Engineer: A loop glutamate stands out beside the nonpolar strand residues at this site on a DUF1488 family protein from the Rhizobium/Agrobacterium group.

The target is: MMSHDFEIQLCEPAPFLYFENGQMAVTDGASVWLVIVTCEAMKATARPPEMSLRRLVRFVEYYRDLAAAAIRRGEDVDGKVWVTEATVLSSPPSSEVHKELISSGRRPPSGIPQEPADASHGA

The starting minibinder, 85 residues long, is: MPVYLDRVVHEDGNVNYLFLDPRNRQIISYYSLKTNKLYYLPLGKIYRFSPEQARRFRRAARRGDEEEMRRVYMEAVREAERARQ

Analyst: Every structure and binding effect here comes from a model, with nothing measured in an assay. Each round mutates the best design so far.

Engineer: In which direction does Y39H, in the binder's fourth strand, push binding?

Analyst: Downward, by prediction. The tyrosine hydrogen-bonds to target E12 and rests against E12 and V32. With histidine, the binder has no reliable placement, perhaps because the shorter side chain cannot reach both partners.

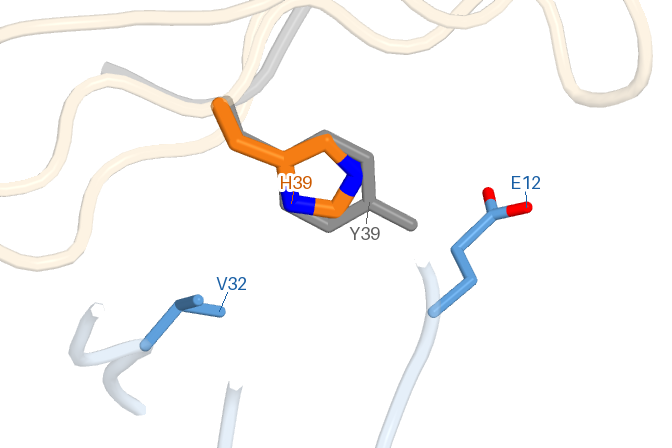
Y39H overlaid on the earlier pose, with the old side chain gray, the new one orange and target E12 and V32 blue. Each close-up shows one of several predicted models, with close polar atoms joined by dashes; the text counts only contacts that most of the models share.

Engineer: How would you describe the impact of G44I, in the fifth strand?

Analyst: Negative, the model suggests. Glycine only grazes target A30, S31 and V32. A branched side chain may not fit there, though the variant's pose is too uncertain to tell.

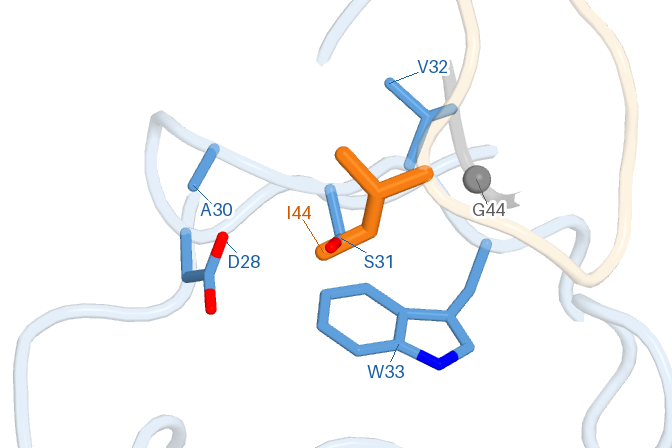
G44I overlaid on the earlier pose, near target A30, S31 and V32.

Engineer: Would you expect the loop mutation K34R to loosen the binder's hold?

Analyst: No, the predicted hold tightens greatly, making this the best design so far. Neither lysine nor arginine touches the target consistently. Elsewhere, binder D6 gains a hydrogen bond to target Y18 while binder L5 leaves that ring. These contacts don't readily explain so large a gain.

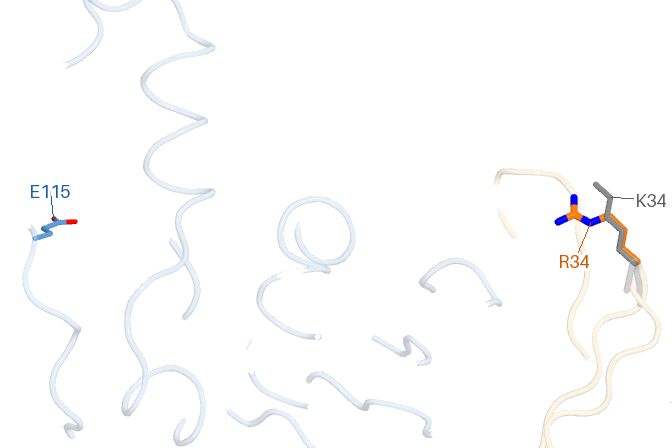
K34R, shown with target E115.

Engineer: Does Q26L, also in a loop, reduce affinity?

Analyst: Yes, predicted affinity falls sharply. Glutamine lies against target K80, and with leucine no dependable pose emerges. Losing that one contact is not an obvious explanation.

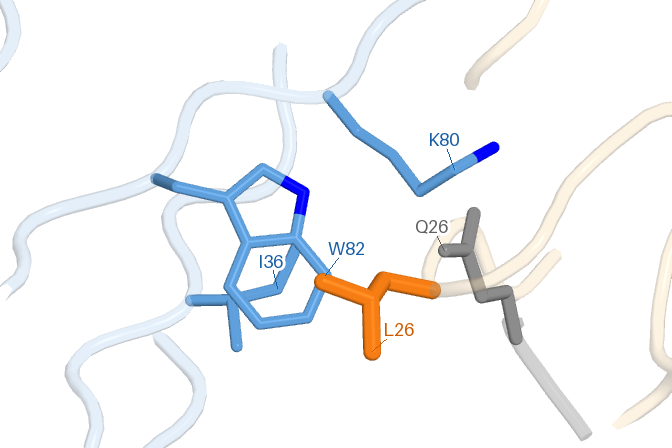
Q26L overlaid on the earlier pose, near target I36, K80 and W82.

Engineer: What's the likely effect of G44I now that K34R is in place?

Analyst: A large predicted loss. In this design, the glycine's backbone hydrogen-bonds to that of target V32. Isoleucine again leaves the pose uncertain, possibly by hindering that close approach.

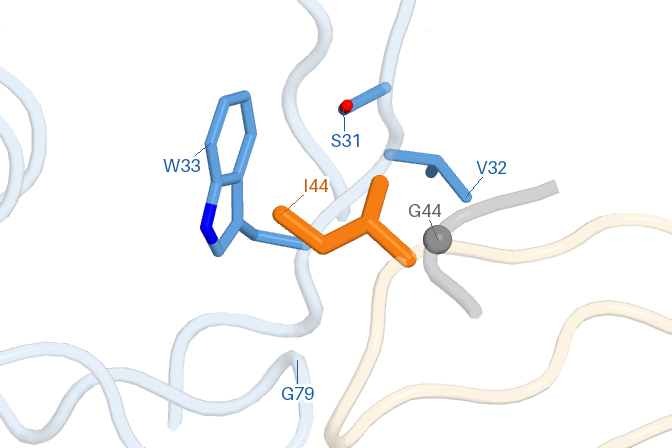
G44I overlaid on the earlier pose, near target S31, V32, W33 and G79.

Engineer: Would Y39R disrupt binding?

Analyst: Yes, severely, in the model. The ring that meets target V32 and the hydroxyl that bonds to target E12 both go, and the binder cannot be placed with confidence. Arginine could in principle pair with glutamate, but charge seems a poor substitute for tyrosine's shape.

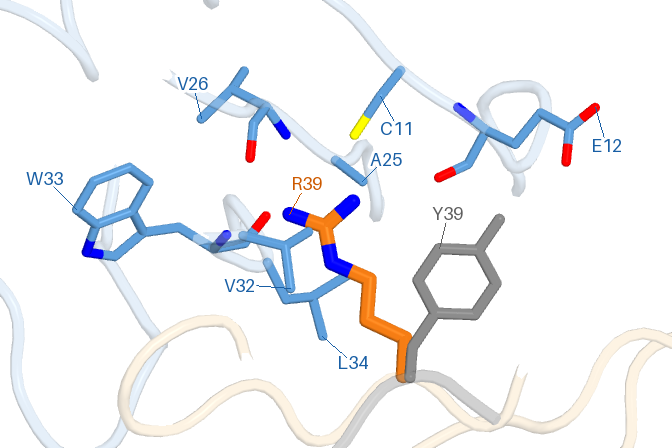
Y39R overlaid on the earlier pose, near target E12, V32 and L34.

Engineer: Which way does the loop mutation I27A push binding?

Analyst: Steeply downward, by prediction. Isoleucine sits against target L34 while its backbone hydrogen-bonds to target K80. Alanine yields no settled pose, suggesting that nonpolar bulk helps seat this loop.

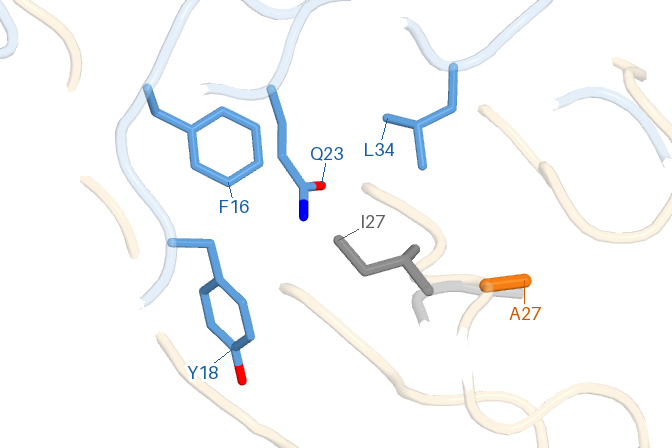
I27A, shown with target F16, Y18, Q23 and L34.

Engineer: How would you describe the impact of L41V/G44A?

Analyst: Strongly negative, as modelled. Binder L41, in a loop, touches target W33, L34 and G79; valine trades W33 for K80. Alanine keeps the backbone bond to target V32 and nestles against S31 and V32. Other contacts appear too, so the loss has no clear explanation and can't be assigned to either mutation.

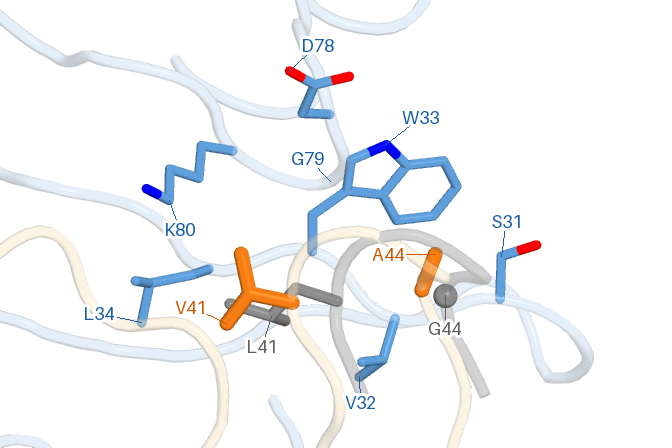
L41V/G44A, shown with target S31, V32, W33, L34, G79 and K80.

Engineer: Would you expect L41T to loosen the hold?

Analyst: Yes, it is predicted to loosen. Threonine hydrogen-bonds to target K80 and the backbone of D78, and still touches G79, but gives up W33 and L34. Polar bonds, which compete with water, may not repay the lost leucine packing.

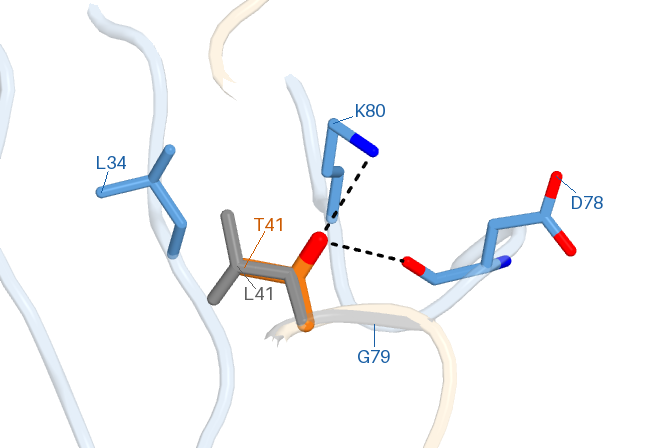
L41T with the old binder overlaid on the new pose, near target L34, D78, G79 and K80.

Engineer: Does G44M reduce affinity?

Analyst: Yes, computed affinity drops greatly. Methionine keeps the backbone bond to target V32 and reaches S31, W33 and G79, but binder K45 loses its hydrogen bond to the backbone of target A30. A side chain here may strain a strand conformation that glycine adopts easily.

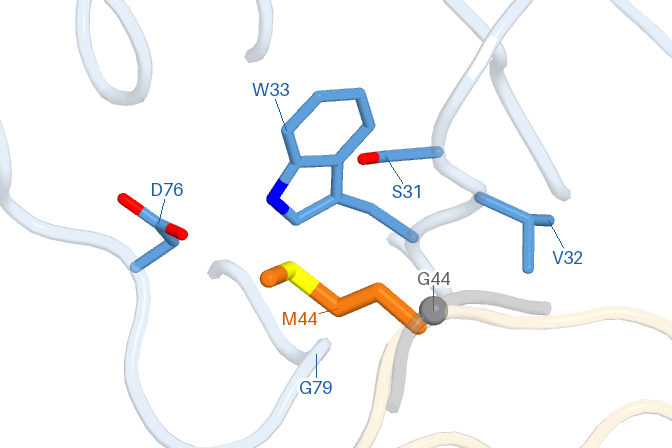
G44M, shown with target S31, V32, W33 and G79.

Engineer: What's the likely effect of E11W/G44E?

Analyst: A large loss in predicted binding. Beforehand, binder loop residue E11 touches target L53, and G44 has its backbone bond to target V32; afterward, there is no trustworthy pose. That fits the other glycine replacements, but the tryptophan could also contribute.

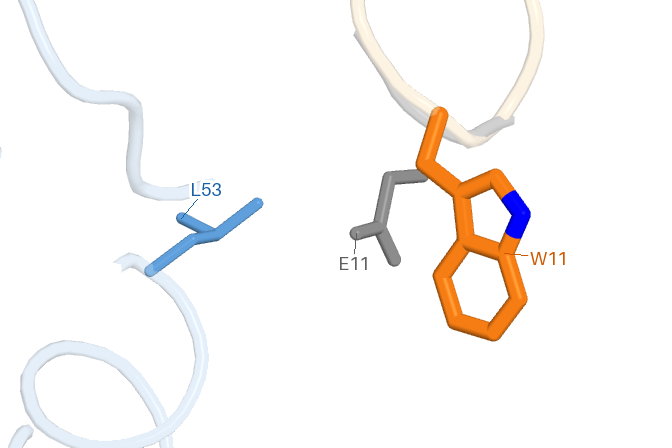
E11W overlaid on the earlier pose, near target L53.

Engineer: Would N16M/K45F, in the second and fifth strands, disrupt binding?

Analyst: Yes, modelled binding suffers badly. Methionine settles against target P13, which asparagine only brushes. However, phenylalanine loses the lysine's bond to target A30, and binder G44 loses its bond to target V32. A loosened fifth strand could be responsible, though neither mutation is isolated. The best design so far still carries only K34R.

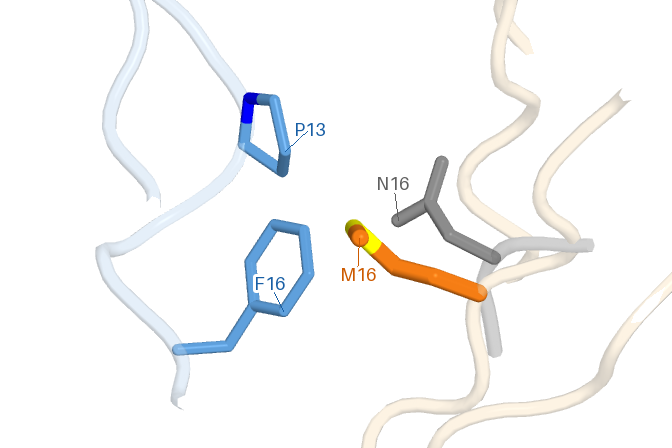
N16M, shown with target P13 and F16.

Engineer: In which direction does the loop mutation R25L push binding?

Analyst: Upward, by prediction, and it is carried forward. Arginine has no lasting target contact, whereas leucine lies against target F19, plausibly shielding that ring from water. Binder I46 also gains contact with target V32.

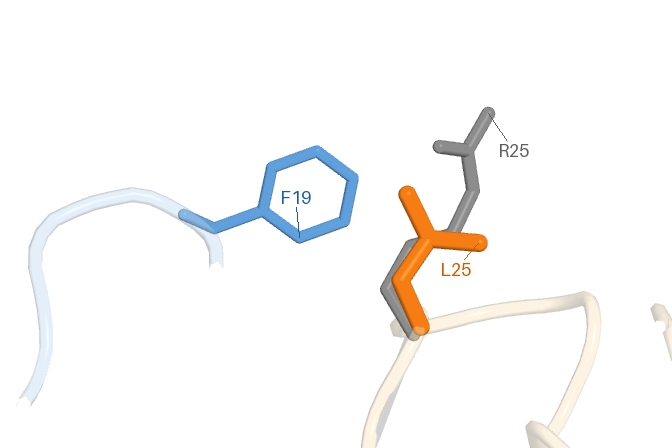
R25L, shown with target F19.

Engineer: How would you describe the impact of Q26L/S29A?

Analyst: Positive, the model suggests, and both are kept. Leucine retains glutamine's contact with target K80 and adds W82. Binder position 29, in the third strand, has no persistent contact either way. Binder H10 gains a hydrogen bond to the backbone of target A14, and binder Y30 now leans on target E12. Since Q26L alone fares badly in the earlier round, its fit may depend on R25L, S29A or both.

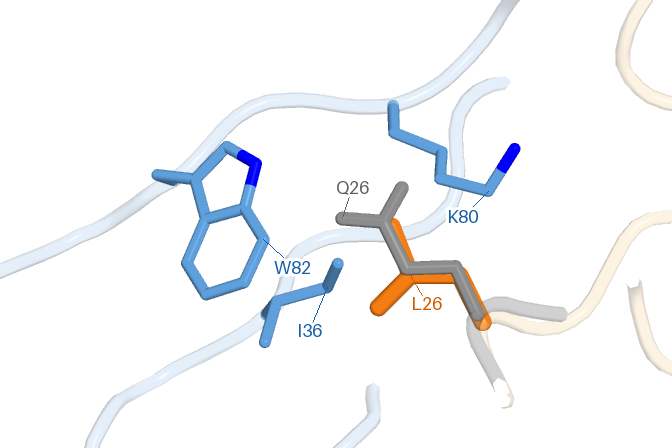
Q26L, shown with target I36, K80 and W82.

Engineer: Would you expect K37R, in the fourth strand, to loosen the hold?

Analyst: No, the predicted hold is about the same, so lysine stays. It scarcely reaches target E12, while arginine forms a salt bridge there. The cost of pulling water off both charges may offset the attraction.

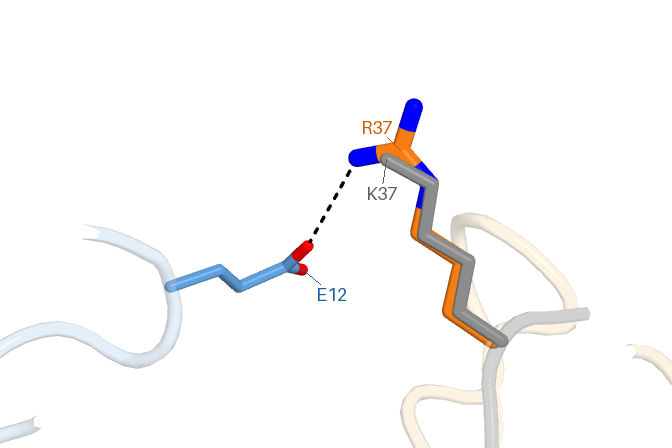
K37R, shown with target E12.

Engineer: Does E11A reduce affinity?

Analyst: No, expected affinity is essentially unchanged, and the mutation isn't kept. In this design, neither residue has a stable target contact, which may explain the tolerance. Binder L18 loses contact with target F16 at no evident cost.

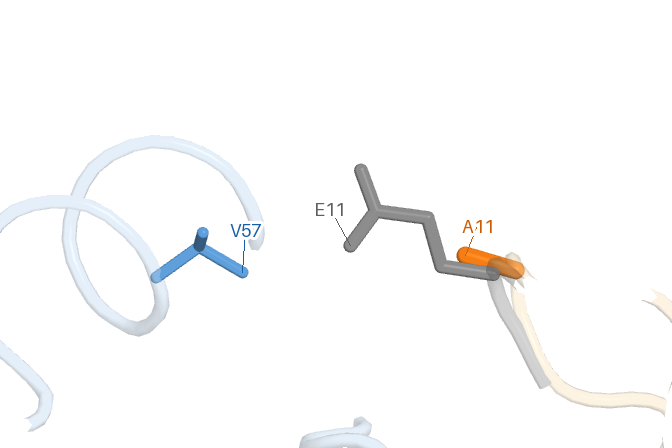
E11A, shown with target V57.

Engineer: What's the likely effect of Y39F/L41M?

Analyst: A predicted loss. Phenylalanine touches target E12 and V32 but lacks the hydroxyl that bonds to E12. Methionine keeps leucine's contacts with target L34 and G79. Binder K37 gains a salt bridge to target E12, while binder L25 leaves target F19. The missing hydroxyl is a plausible cause, but the two mutations can't be separated.

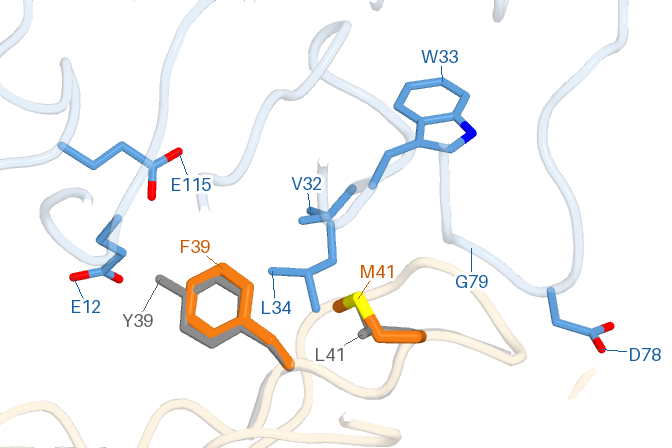
Y39F/L41M with the old binder overlaid on the new pose, near target E12, V32, L34 and G79.

Engineer: Which design is best overall?

Analyst: The one carrying R25L/Q26L/S29A/K34R, with a confidently modelled interface and far better predicted binding than the start.

Its sequence is: MPVYLDRVVHEDGNVNYLFLDPRNLLIIAYYSLRTNKLYYLPLGKIYRFSPEQARRFRRAARRGDEEEMRRVYMEAVREAERARQ

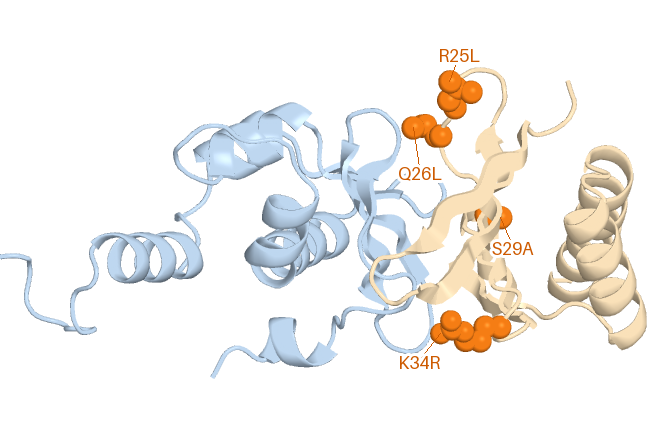
The final complex, with the target pale blue, the binder pale orange and the R25L/Q26L/S29A/K34R side chains as orange spheres.

Engineer: What does this target want from a binder?

Analyst: The predictions favor a nonpolar binder loop: L25 on target F19, I27 on target F16, Q23 and L34, and, in company with L25 and A29, L26 on target K80 and W82. They favor tyrosine at binder position 39 to span target E12 and V32, leucine at 41 against target L34, and glycine at 44, where the backbones pair. Arginine is preferred at binder position 34, for unclear reasons.

Binder Y30 and K45 add hydrogen bonds to the target's backbone. Binder D6, V8, H10, L18 and L20 cover the patch around target F16 and Y18, though no mutation tests them.

The predictions argue against giving binder position 44 a side chain, shrinking 27, making 41 small and polar, or replacing the tyrosine at 39. Extra contacts alone, even a salt bridge, need not improve predicted binding.